The target is a PAS domain-containing protein from Dietzia timorensis.

Target sequence: MPMVVFNHQGVIIDVNDAFADVLGRLRGDLLGIPGRDLGFVNVESKLDDALLWLFAGVTESLSVCCQLTSGEGLPVWTEMHMSVSIGRDHSEVLAIVQDRTDEMWDSGSSRDFGS

Starting antibody Fv, with heavy (HC) and light (LC) chains each numbered sequentially: VH: QVQLQESGPGLVKPSETLSLTCTVSGGVGPFLSLNLGWIRQPPGKGLEWIGSIDSSGSTNYNPSLKSRVTISVDTSKNQFSLKMNSMTAADTAVYYCARLLRFSDDDDDDDDRFIFAYWGQGTLVTVSS VL: QSALTQPPSVSGAPGQRVAISCTGSSANIGAGNNVHWYQQLPRTAPKLLIYGSKKRVSGVPDRFSGSQSGTSASLVITGLQPEDEADYFCQSYDNSLNAYVFGTGTKVTVL

Co-folded model of the target and the binder:
Amino acid sequence: MPMVVFNHQGVIIDVNDAFADVLGRLRGDLLGIPGRDLGFVNVESKLDDALLWLFAGVTESLSVCCQLTSGEGLPVWTEMHMSVSIGRDHSEVLAIVQDRTDEMWDSGSSRDFGS
Amino acid sequence: QVQLQESGPGLVKPSETLSLTCTVSGGVGPFLSLNLGWIRQPPGKGLEWIGSIDSSGSTNYNPSLKSRVTISVDTSKNQFSLKMNSMTAADTAVYYCARLLRFSDDDDDDDDRFIFAYWGQGTLVTVSS
Amino acid sequence: QSALTQPPSVSGAPGQRVAISCTGSSANIGAGNNVHWYQQLPRTAPKLLIYGSKKRVSGVPDRFSGSQSGTSASLVITGLQPEDEADYFCQSYDNSLNAYVFGTGTKVTVL
């Protein structure tokens, strides 16, 4: 299952091979970049907002739909299930990522991809 | 953990300009959006929103105060400033900066509003002659 | 007149239920704008308690609940505890003032 970890600055500090495969990008190219740099066509604000909510401690978990950018520059529609890592003193967020590209295409009517 | 620290003078003479700084530290890096607001609370009274600044540098002010308030940001220092002209005794209050988070029930862009997710400890400003 | 109005105080014994009303207008709560609630312990800054009218901030006990109907909102504390003694403020957005507005505040006293 695709997974990515963000530190309290919003920077990617870990990914697994499954997540790298979803984006068609190398693990080494993903480590150390801000999570907002994964966003497609300036949709990174949804991911930034989710990280801000979690690091602010407003909620311990949330789910967001985000368009990410593949290594070929194509959109990848994802649903991210995000949670603060174990322990209240941790400043990390774990995201479990589901590729929803086929499901978004099958819905047919969602051209703007806003929700 | 994100922390906000207000600093500035505790005493201001009538008609002078108040200048406060909010320093943001911990938890929030240069890669996350910063939305901050200023709120005040007269002693023993309620809360009044003064204004806010978003991640693009755009400001929004309480119209009742707009003519004498300026909010600005120094992104290189993670510092936000409040200036308020023409202070009077009625402006005596605890001044807070707060971290704003965008809240929406995700059905309508017109519903995008901020919540005041965390607050600094506050700084008392007394206006006295 | 455009502010959100709350009772100045409410009180209850430990274990009891207290309710705090937040009365607005058609320009704020009645326009469908959400209500958020803040707890202010003595000599401290306000802390976000309830957002989106009914959602609890992480770590807030489930004895706190919020609701919104018409032009008003309510915060209910069940099983009142001594540490709940604080000032509570509602907050919304007022479309006619173009401003965030806070309620007048309610002191909760635990007897």

All structures and binding outcomes here come from computational prediction, and none is measured.

Trial 1 combines HC G29Q/LC S58K. HC G29 grazes target Q9, while LC S58 forms a backbone hydrogen bond with target V58, rests on T59 and hydrogen-bonds to E60. The variant is predicted to bind about as well as the starting design, which remains the reference, the best design so far. HC Q29 lies against target Q9, and LC K58 keeps the backbone bond but only packs against target E60. These changes may be minor or may cancel.

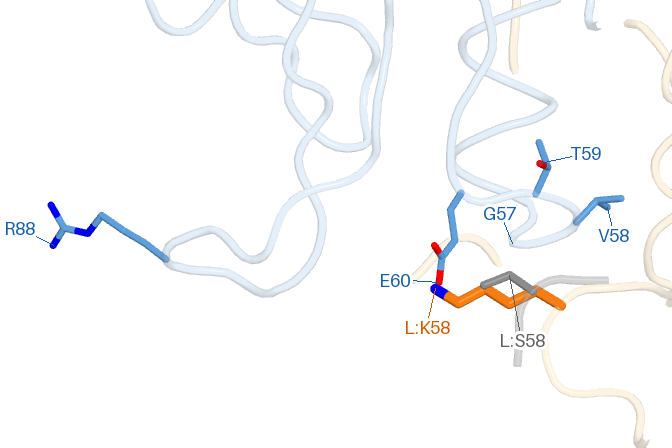
LC S58K near target V58, T59 and E60, with the old side chain gray, the new one orange and target residues blue. The close-ups each come from a single predicted structure, whose polar contacts are dashed; the text goes by what most predictions agree on, which may be fewer bonds.

Trial 2 makes LC Y51K, replacing a framework tyrosine that lies against target W53 and V58. The prediction is a large regression from the reference. The variant cannot be placed reliably on the target. A flexible, charged lysine is probably a poor substitute for a ring covering these nonpolar residues.

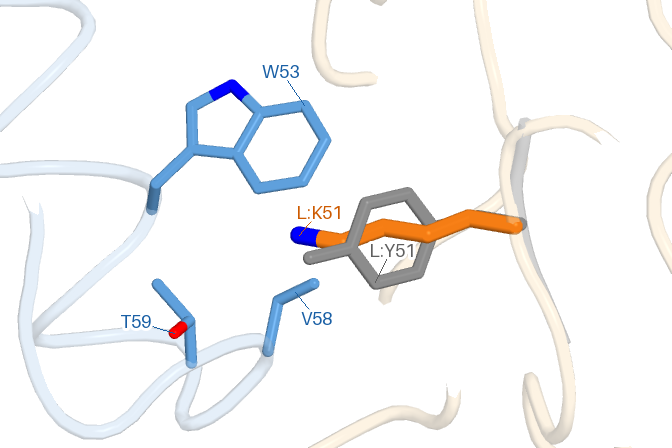
LC Y51K laid onto the reference pose, with target W53, V58 and T59.

Trial 3 makes HC F31K/L101N. F31, in CDR-H1, rests on target R36, and L101, in CDR-H3, contacts target L52 and W53. As a result of the pair, predicted affinity decreases sharply. No dependable pose emerges. Lysine may repel target R36, and asparagine may suit the hydrophobic patch poorly, but the two effects cannot be separated.

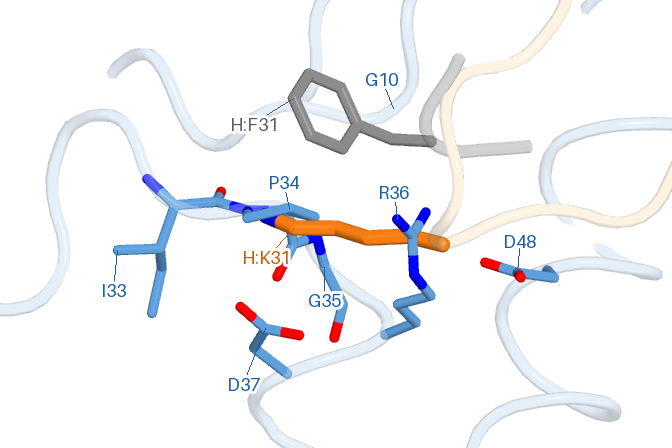
HC F31K laid onto the reference pose, with target P34, R36 and D37.

Trial 4 makes HC G27F/L32G in CDR-H1. G27 lightly touches target H8 and Q9, and L32 sits against target Q9 and L52. According to the prediction, the variant binds worse than the reference. Its placement is too uncertain to assign contacts. Added bulk at HC 27, or lost packing and greater flexibility at HC 32, could be responsible.

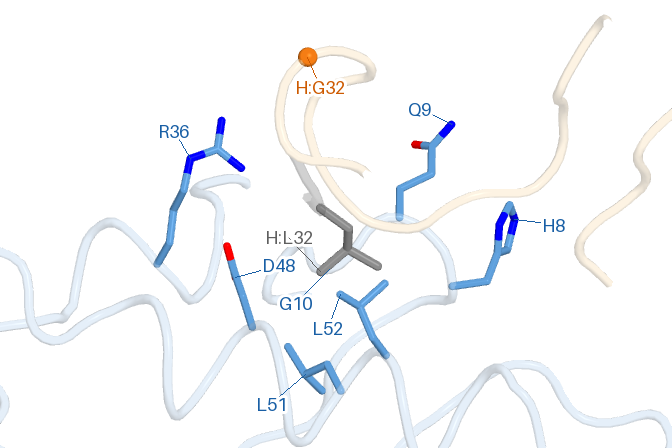
HC L32G laid onto the reference pose, with target Q9, L51 and L52.

Trial 5 makes HC A117V, at a CDR-H3 alanine that just reaches target V58. With this mutation, the reference is expected to be outperformed, and the variant takes its place. HC V117 packs against target W53, and the pose shifts. HC Y118 gains packing against target L52 and a hydrogen bond to its backbone. HC R102 trades its salt bridge with target D49 for one with E44 and loses a backbone hydrogen bond to W53. The larger nonpolar side chain plausibly fills space beside the tryptophan and reseats the loop.

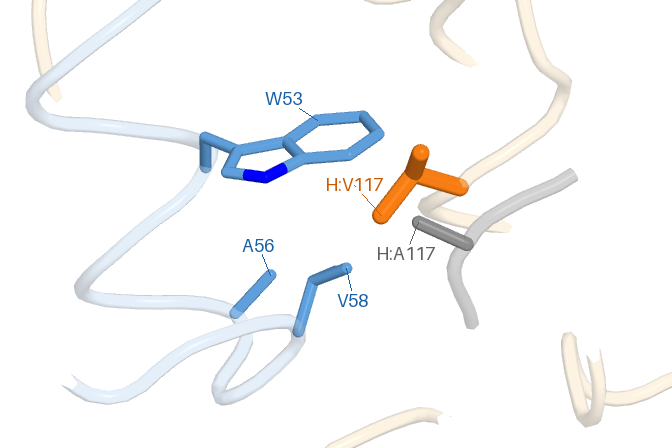
HC A117V with target W53, A56 and V58.

Trial 6 makes HC L101M, at the leucine lying against target L52 and W53. The variant is predicted to bind far less tightly than the reference. Methionine reaches the same residues, but HC Y118 loses its packing and hydrogen bond with target L52, and LC L48 leaves target V58. Hydrophobicity alone seems insufficient here, and leucine's branched shape may let the surrounding contacts form.

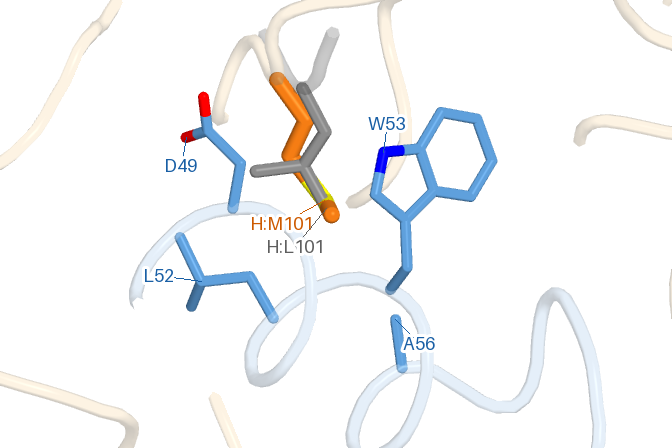
HC L101M with target D49, L52, W53 and A56.

Trial 7 combines HC P30N/LC S58G. HC P30 rests on target R36, and LC S58 engages target V58, T59 and E60. The computed result is a regression from the reference. HC N30 only grazes target R36. LC G58 forms backbone hydrogen bonds with target G57 and V58 but gives up T59 and E60, while HC V28 gains target F55. Either mutation could cost packing and loop rigidity.

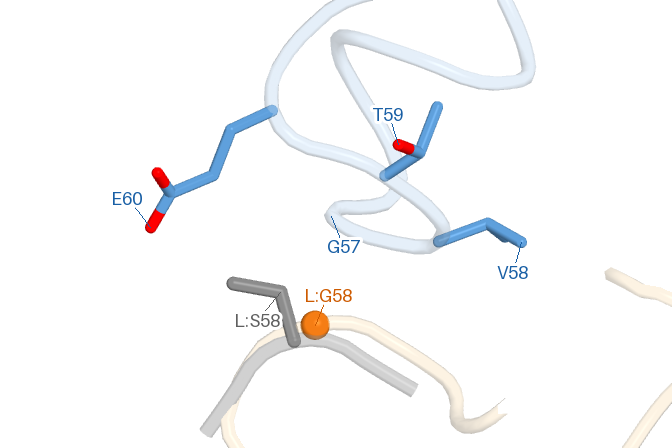
LC S58G with target G57, V58, T59 and E60.

Trial 8 combines HC R113H/LC R56K. HC R113, in CDR-H3, has no stable target contact, and LC R56, in CDR-L2, brushes target V58. Predicted affinity holds, and the reference is retained. HC V28 gains target F55, but the new residues are as peripheral as the old, which probably explains the tolerance.

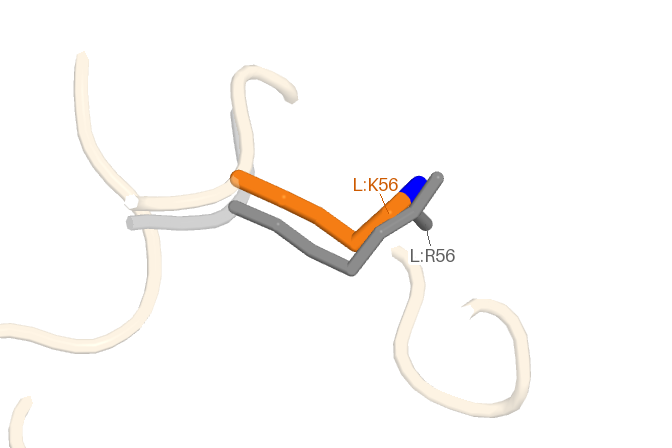
LC R56K, with no target residue close enough to draw.

Trial 9 makes HC L32F, at a leucine that has no lasting target contact in the current reference. According to the prediction, the variant binds about as well as the reference, which stays. HC V28 again picks up target F55, while the phenylalanine finds no steady partner and so appears to add little.

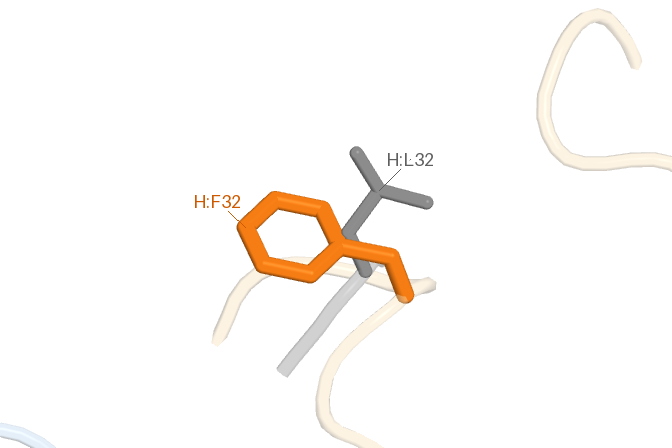
HC L32F, with no target residue close enough to draw.

Trial 10 combines HC L32F/LC S58N. HC L32 lacks a steady partner, whereas LC S58 hydrogen-bonds to target V58 and E60 and rests on T59. The pair is expected to outperform the reference, and both mutations are carried forward. HC F32 remains unengaged. LC N58 keeps the backbone bond to target V58 and packs against E60, while HC R102 loses its salt bridge with target E44. Because HC L32F alone is neutral, the gain points to LC S58N, at least in this combination, although the contacts do not explain it.

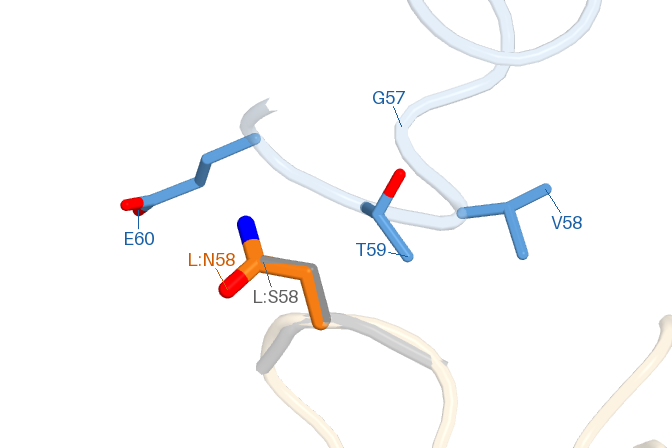
LC S58N with target G57, V58, T59 and E60.

Trial 11 makes HC D107Y, at a CDR-H3 aspartate with no persistent target contact. The variant is predicted to bind about as tightly as the reference and is not kept. The tyrosine lies against target S63 and E79 and hydrogen-bonds to E79. These contacts fall outside the main patch and apparently bring little net benefit.

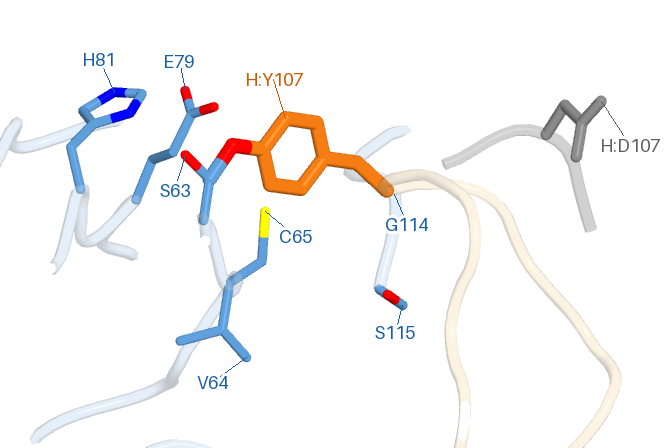
HC D107Y with target S63, E79 and H81, the old binder laid onto the new pose.

Trial 12 makes HC R99P/Y118F in CDR-H3. R99 forms a salt bridge with target D49 and touches L52, while Y118 packs against target L52 and A56 and hydrogen-bonds to their backbones. The modelled outcome is a large regression from the reference. HC P99 makes no stable contact, and HC F118 retains only the packing against target A56. The pose shifts, bringing HC F32 onto target Q9, L51 and L52, while HC V28, HC L101 and LC L48 lose target Q9, D49 and V58, respectively. The missing charge, the missing hydroxyl or proline's backbone constraint could each contribute.

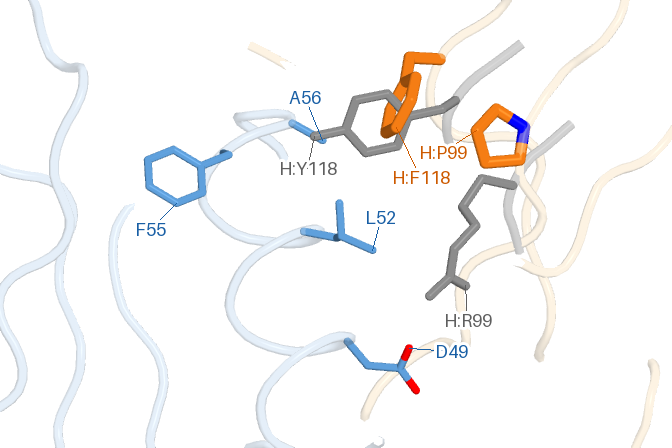
HC R99P/Y118F with target D49, L52, F55 and A56.

Trial 13 combines HC D107Y/LC V57R. HC D107 has no steady partner, and LC V57, in CDR-L2, sits against target V58. As a result of these mutations, predicted affinity increases, and the variant becomes the reference. LC R57 keeps that packing and adds a hydrogen bond to the backbone of target A56. HC F32 now contacts target D48 and L52, whereas HC Y107 has no lasting contact. Since HC D107Y alone is neutral, arginine is the likely source of the gain, offering both an aliphatic stem and hydrogen-bond donors.

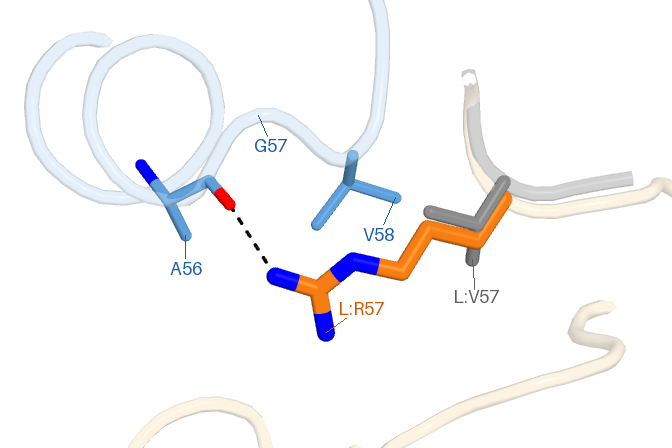
LC V57R with target A56, G57 and V58.

Trial 14 makes LC R56F, at an arginine that only brushes target V58. According to the prediction, the variant binds worse than the reference. Phenylalanine is equally marginal, but HC R99 loses its salt bridge with target D49. HC F32 also leaves target D48 and L52, as HC V28 moves onto them and L51. The effect seems indirect, and the local contacts do not account for it.

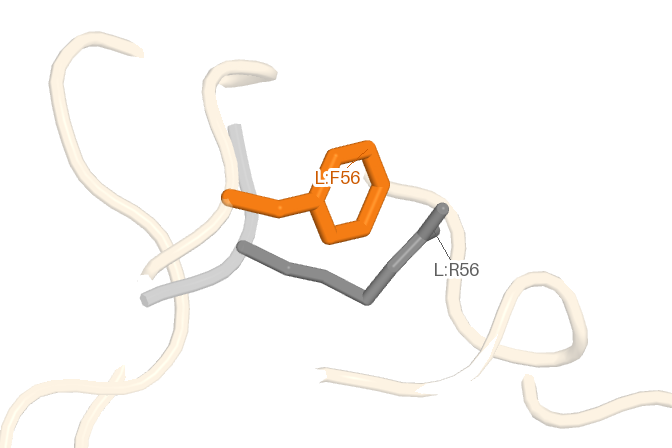
LC R56F, with no target residue close enough to draw.

Trial 15 makes HC V28P/R113Q. V28 lies against target Q9, V11 and P34 and forms a backbone hydrogen bond to R36, while HC R113 has no stable contact. With these mutations, the reference is expected to be roughly matched, so it is retained. The pose shifts, and HC P28 contacts target Q9, G10, L51 and L52, with HC Q113 unengaged. HC R102 escapes the like charge of target K46 and hydrogen-bonds to the backbone of target S45. One set of contacts apparently replaces another of similar value.

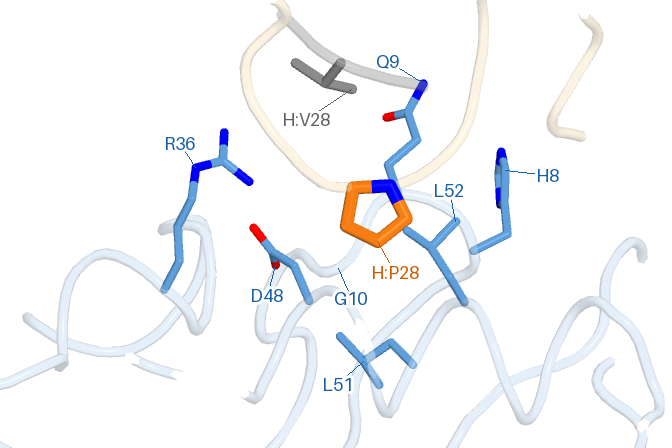
HC V28P with target Q9, G10, R36, L51 and L52, the old binder laid onto the new pose.

The best design overall comes from trial 13 and carries HC L32F/D107Y/A117V and LC V57R/S58N. It is predicted to bind far better than the starting design, with moderate confidence in the modelled interface.

Final sequence: VH: QVQLQESGPGLVKPSETLSLTCTVSGGVGPFFSLNLGWIRQPPGKGLEWIGSIDSSGSTNYNPSLKSRVTISVDTSKNQFSLKMNSMTAADTAVYYCARLLRFSDDYDDDDDRFIFVYWGQGTLVTVSS VL: QSALTQPPSVSGAPGQRVAISCTGSSANIGAGNNVHWYQQLPRTAPKLLIYGSKKRRNGVPDRFSGSQSGTSASLVITGLQPEDEADYFCQSYDNSLNAYVFGTGTKVTVL

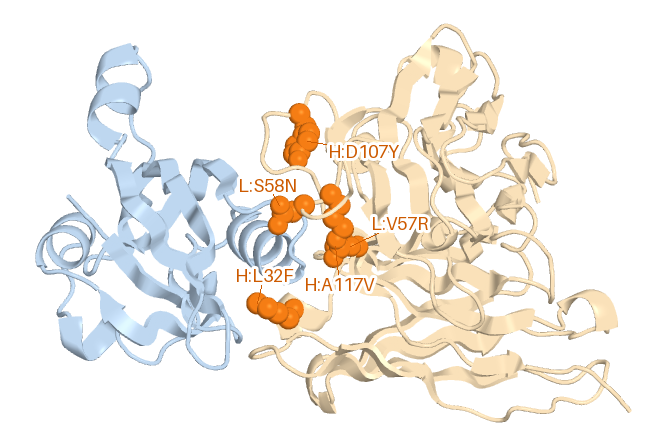
The final complex, with the target pale blue, the binder pale orange and side chains that differ from the start as orange spheres.

The predictions favor a binder that covers target L52, W53, A56 and V58 with closely fitting nonpolar and aromatic side chains. HC L101, F103, I115 and V117 surround target W53 together with LC Y51. Shape matters here, with valine preferred to alanine at HC 117 and leucine strongly preferred to methionine at HC 101.

Around this patch, the favored design places HC R99 against target D49 and uses HC Y118 and LC R57 to hydrogen-bond to the target backbone. LC 58 pairs with the backbone of target V58, and asparagine appears the best residue tried there. In CDR-H1, HC V28 and F31 engage target R36, although HC 28 can accept proline. Support for HC P30, F31, R99 and Y118 comes only from paired mutations.

The predictions argue against lysine at LC 51 and phenylalanine at LC 56 and, less directly, against asparagine at HC 101 and glycine at HC 32 or LC 58. Changes at HC 107 and 113 appear to offer little, even when they add peripheral contacts.